# Mutational analysis of a helical minibinder against an Hsp90 activator homologue

The starting design is a 63-residue minibinder that rests two helices against the Activator of Hsp90 ATPase homologue 1/2-like C-terminal domain-containing protein of Phaeocystidibacter marisrubri.

Starting design: GEEERQARIAALKARMQGLTPLALKVMKKLSEEGDLSPETVGEHFALKKAFDEAYEALKAAMQ

Target sequence: MEFTIETKLPASPDDVFDAWLSSEKHSAMTGSPAHVSAEVGGRFHAWNQYISGTNLEIDRKTRILQAWRTTDFKQKTEDSLVEITFQKSGEGCLVTIHHSHLSSDGAKYKKGWEDYYFDPMERYFLSL

Backbone model:
Amino acid sequence: MEFTIETKLPASPDDVFDAWLSSEKHSAMTGSPAHVSAEVGGRFHAWNQYISGTNLEIDRKTRILQAWRTTDFKQKTEDSLVEITFQKSGEGCLVTIHHSHLSSDGAKYKKGWEDYYFDPMERYFLSL
Amino acid sequence: GEEERQARIAALKARMQGLTPLALKVMKKLSEEGDLSPETVGEHFALKKAFDEAYEALKAAMQ
Repeated sequence: MEFTIETKLPASPDDVFDAWLSSEKHSAMTGSPAHVSAEVGGRFHAWNQYISGTNLEIDRKTRILQAWRTTDFKQKTEDSLVEITFQKSGEGCLVTIHHSHLSSDGAKYKKGWEDYYFDPMERYFLSL
Repeated sequence: GEEERQARIAALKARMQGLTPLALKVMKKLSEEGDLSPETVGEHFALKKAFDEAYEALKAAMQ
């Protein structure tokens, strides 16, 4: 199954993109430990160890494609795909997440993105 | 006036920026070190409350 969600953030696309691929800023904006490689083929962990995966494609400052899983995935389940795009929208950034290659119970991640990423990211960037 | 409003906005932003690393440090104690003591759990919720209150005040001031 798959879905697309979006939010507008009060920060430049460059700043949001850079924060996604920064261990320090990703941790600060979510409020939970993250360890993120900024390189294609690099690994990441976020929300402590709950989220993990691999950077598959990185289009500088505009788009990231990640193989993505959580500890709720069964050991034999393939990673899902998360495509994140960053577009200028007025004084801010339109962030779009396309989440695909999910099993049928993956619909729960739609609200998870809103509650655990979009909402805290808005709070973080508004504070800067 | 507008000068007072901008000073309040700046103060609220500074408060949130100061709370962010403190909240993350406590979250690391809970999640990475397994410290579930009443003191650490209490600190976690106190910092979360303080941050959320500052955020709501910031939104109100920016109206």

Binder helix 1 runs from target S127 and L128, past S27 and A28, to the target loops bearing S32, P33 and N48. Helix 2 lies against target R123 and L126, with a salt bridge from binder D52 to the arginine. All structures and binding effects here are computed, not measured. Each mutant is compared with the parent sequence, the best design up to that point.

## 1. A54→L

A54→L makes the design far less likely to bind, by the model. This helix 2 alanine has no stable target contact, yet the mutant cannot be placed reliably. The contacts do not explain the loss.

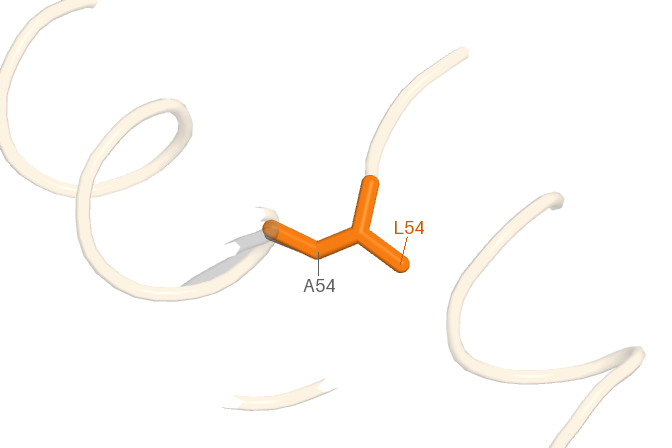
A54→L overlaid on the parent pose, with the old side chain gray and the new orange; target residues, blue elsewhere, are too distant to appear. Here and below, any dashes link polar atoms that lie close in one sampled model; the text follows the consensus of the predictions, so the two can differ.

## 2. M16→F, M27→F, K28→A

M16→F, M27→F and K28→A are together strongly disfavored by the calculation. The original helix 1 residues meet target S127, S32 and P33, respectively, while the mutant has no dependable binding mode. Rigid rings may fit poorly where flexible methionines lie, and alanine may fall short of the proline.

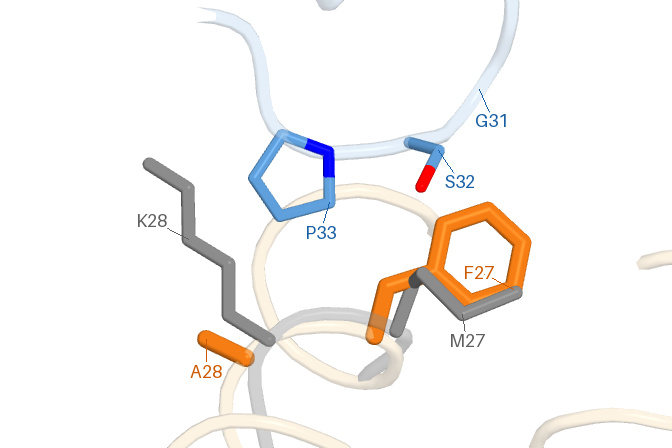
M27→F and K28→A on the parent pose, with target G31, S32 and P33.

## 3. E32→Q, D52→Y, Y55→W

The predicted effect of E32→Q, D52→Y and Y55→W is strongly negative. In the parent sequence, E32 touches target P33, D52 pairs with target R123, and Y55 lies against target R123 and L126. The mutant's placement is uncertain; losing the charge pair and crowding helix 2 are both plausible causes.

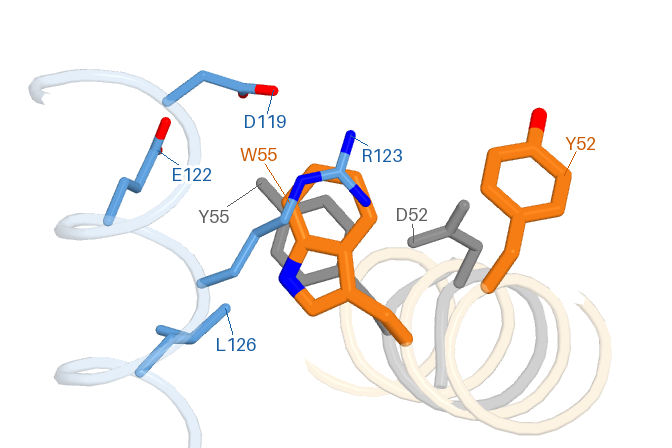
Y55→W and D52→Y on the parent pose, with target D119, E122, R123 and L126.

## 4. L24→W, S31→L, E32→K

Combining L24→W, S31→L and E32→K gives a much poorer predicted binder. Beforehand, L24 sits against target S27, S32 and P33, the S31 backbone hydrogen-bonds to target N48, and E32 meets target P33. No convincing complex emerges, perhaps because this stretch of helix 1 cannot accommodate the bulk or the reversed charge.

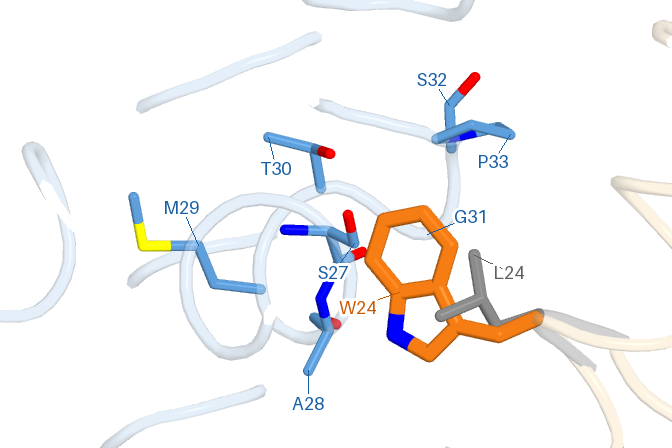
L24→W on the parent pose, with target S27 through P33.

## 5. E53→D

E53→D is favored by the calculation and enters the parent sequence. Neither acid holds a target contact from this helix 2 position, but binder E32, on the other helix, gains a hydrogen bond to target H35. The benefit is presumably indirect.

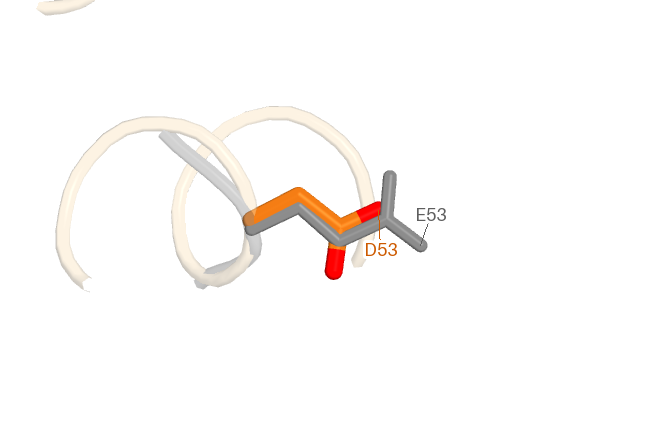
E53→D, with no target residue near enough to draw.

## 6. K13→W, E32→D, L58→Q

With K13→W, E32→D and L58→Q, the model finds binding far less likely. In the parent sequence, K13 hydrogen-bonds to the target L128 backbone, E32 bonds to target H35, and L58 meets target L126. The mutant has no reliable pose, possibly reflecting the lost amine, the shorter acid or the disrupted leucine pairing.

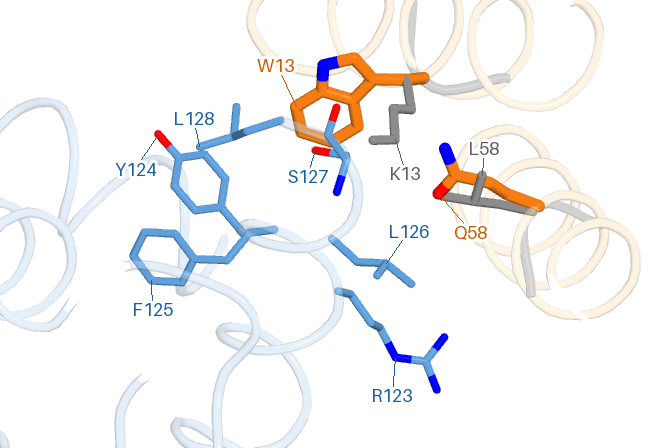
K13→W and L58→Q on the parent pose, with target R123 through L128.

## 7. Q17→I, T20→S, E56→S

The calculation strongly disfavors Q17→I, T20→S and E56→S. Before mutation, Q17 hydrogen-bonds to the target S127 backbone, T20 contacts target A28, and E56 grazes target R123. Isoleucine has no polar side-chain group and serine lacks threonine's methyl, so a loosened helix 1 may explain why no trustworthy pose remains.

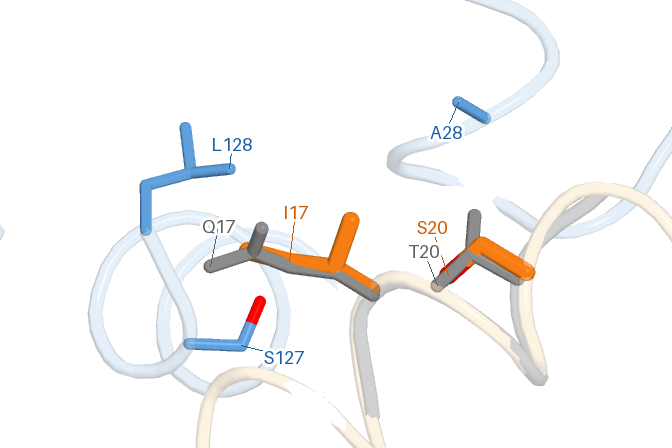
Q17→I and T20→S on the parent pose, with target A28, S127 and L128.

## 8. Y55→L, E56→F, K59→E

Y55→L, E56→F and K59→E, all in helix 2, have a large negative predicted effect. Y55 hydrogen-bonds to target E122 and lies across target R123 and L126, which binder E56 and K59, respectively, only brush. The mutant cannot be positioned confidently. Losing the tyrosine is a likely cause, though it is not isolated here.

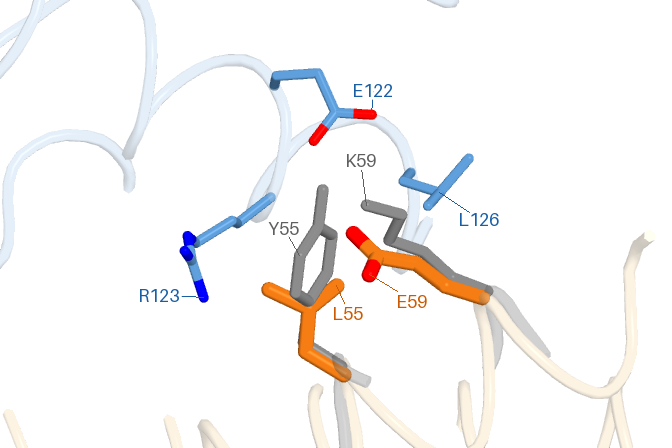
Y55→L and K59→E on the parent pose, with target E122, R123 and L126.

## 9. L24→V, K28→I, S31→N

L24→V, K28→I and S31→N yield a better predicted binder, and all are carried forward. Position 24 shifts from target S27 and S32 to A28, I28 keeps the contact with target P33, and position 31 leaves target N48 for that proline. Binder M27 gains target S27, G31 and P33, while T20 loosens from target A28. A smaller residue at 24 and a nonpolar one at 28 may together let helix 1 settle against the loop.

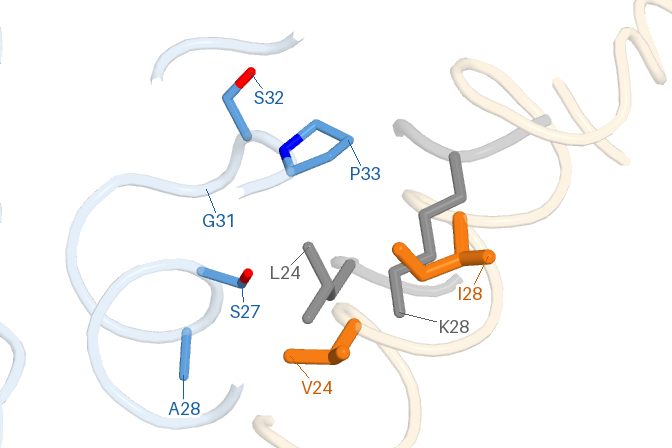
L24→V and K28→I, with target S27, A28, G31, S32 and P33.

## 10. T20→L, E32→H, L58→S

The mutant bearing T20→L, E32→H and L58→S is much less likely to bind, by the model. In the parent sequence, T20 skims target A28 and Y124, E32 engages target P33 and H35, and L58 meets target L126. The new binding mode is unresolved; the mutations may disturb the histidine hydrogen bond or remove useful nonpolar surface from helix 2.

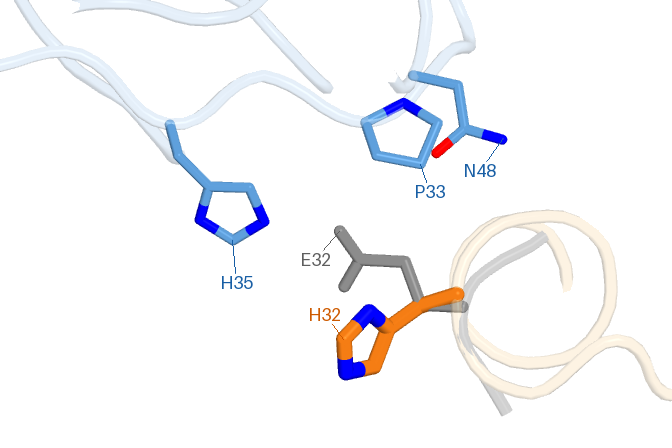
E32→H on the parent pose, with target P33, H35 and N48.

## 11. E56→Y

On its own, E56→Y is heavily disfavored by the calculation. E56 only just reaches target R123, yet the mutant lacks a credible pose. The acid may complement the arginine at a distance, although so faint a contact explains little.

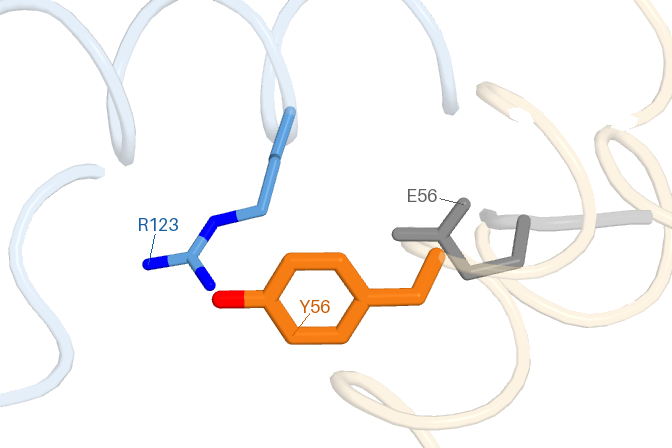
E56→Y beside target R123.

## 12. A23→K, K25→V, N31→S

For A23→K, K25→V and N31→S, the predicted effect is positive, and this mutant becomes the parent sequence. Position 23, previously without stable contact, now brushes target G31, while position 25 stays out of the interface. The restored S31 returns from target P33 to N48. Binder T20 regains target A28 as V24 moves to target S27; binder M27 loses that serine, and E32 lies less closely against target H35 but keeps its hydrogen bond. Helix 1 appears to reseat, with no single mutation demonstrably responsible.

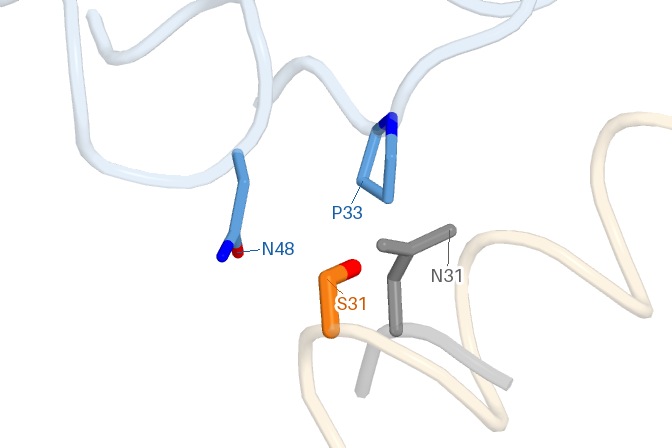
N31→S, with target P33 and N48.

## 13. Y55→E

Y55→E produces a far poorer predicted binder. The ring spanning target E122, R123 and L126 is gone, and no reliable complex is found. Glutamate offers less nonpolar surface and may repel target E122, to which tyrosine hydrogen-bonds.

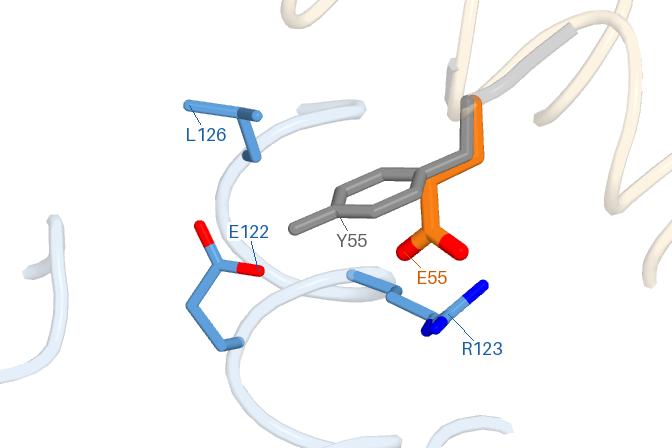
Y55→E on the parent pose, with target E122, R123 and L126.

## 14. R15→E, V24→L, E32→D

R15→E, V24→L and E32→D are jointly disfavored by the calculation. Position 15 remains outside the interface, and L24 adds target S32 and P33 to valine's contact with target S27. D32 trades target P33 and H35 for a hydrogen bond to N48, while binder M27 loses target P33 and S31 loses target N48. The new contacts apparently do not repay those lost.

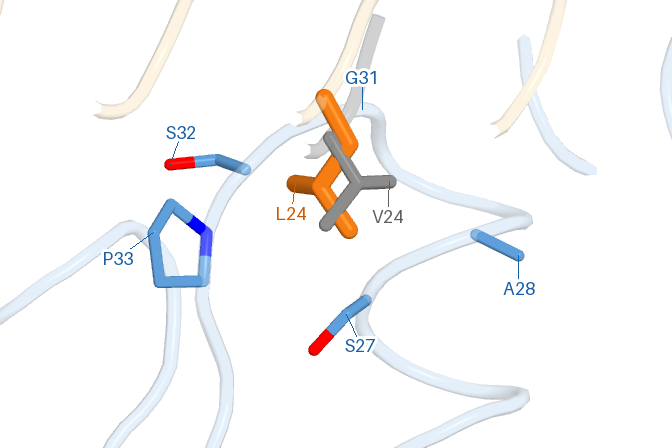
V24→L, with target S27, A28, G31, S32 and P33.

## 15. K23→Q

K23→Q leaves the design far less likely to bind, by the model. Both side chains merely graze target G31, but binder E32 loses its hydrogen bond to target H35. That loss may contribute, as the local contacts do not explain so large an effect.

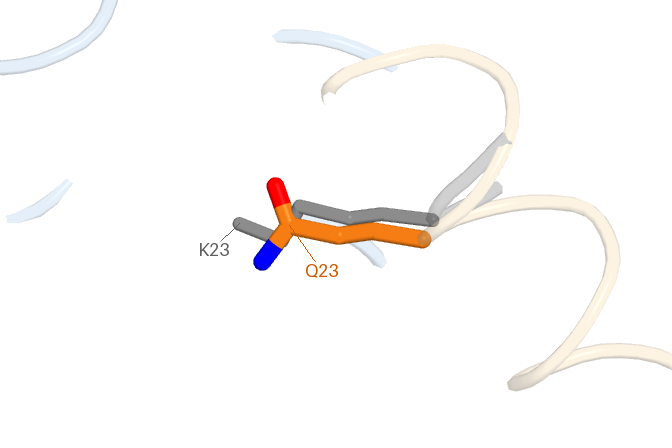
K23→Q, with no target residue close enough to show.

## 16. Y55→H

The predicted effect of Y55→H is sharply negative. Tyrosine reaches target E122, R123 and L126, whereas the histidine mutant has no well-defined placement. A smaller aromatic ring seems insufficient, suggesting, with the glutamate result, that tyrosine's size, its hydroxyl or both matter.

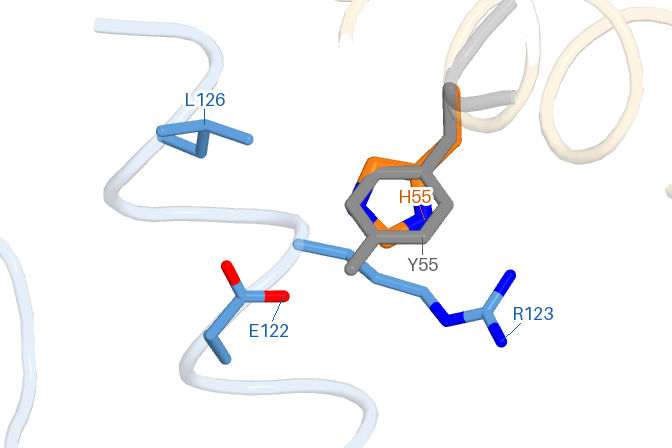
Y55→H on the parent pose, with target E122, R123 and L126.

## 17. K23→S, F51→D, D52→E

Together, K23→S, F51→D and D52→E make a much poorer predicted binder. Position 23 still skims target G31. At target R123, a salt bridge from D51 replaces the phenyl contact, E52 keeps only a faint touch in place of its predecessor's bridge, and binder M16 gains contact. Binder M27 and E32 lose target P33, and the bond to target H35 disappears. A relocated salt bridge seemingly cannot offset these losses.

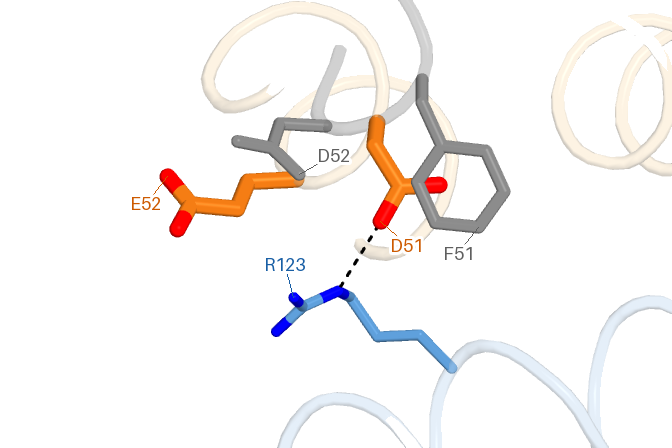
F51→D and D52→E beside target R123.

## The final design and the target's preferences

The best design is mutant 12, a far better predicted binder than the start, with a confidently modelled interface. It carries A23→K, L24→V, K25→V, K28→I and E53→D.

Final sequence: GEEERQARIAALKARMQGLTPLKVVVMIKLSEEGDLSPETVGEHFALKKAFDDAYEALKAAMQ

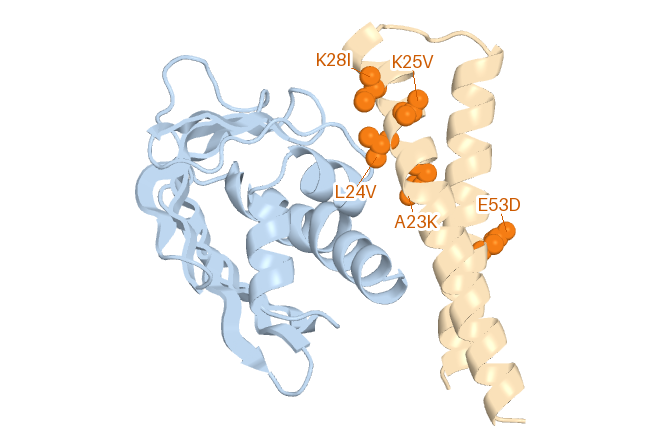
The final complex, with the target pale blue, the binder pale orange and side chains that differ from the start as orange spheres.

On helix 2, the predictions favor tyrosine at 55, its ring against target R123 and L126 and its hydroxyl toward target E122. Around it, the best design keeps aromatic F51 and acidic D52 at the arginine, and nonpolar L58 and M62 at the leucine.

On helix 1, they favor hydrogen-bonding K13 and Q17 at the target's terminal backbone, compact T20 and V24 at target A28 and S27, and nonpolar M27 and I28 at target P33. Small S31 meets target N48, and E32 has the length to reach target H35. These preferences rest on combined mutations and are individually less certain.

The predictions argue against replacing Y55, shortening E32 or adding bulky aromatics along helix 1. They also favor keeping K23, D53, A54 and E56, since even positions with little or no target contact can change predicted binding.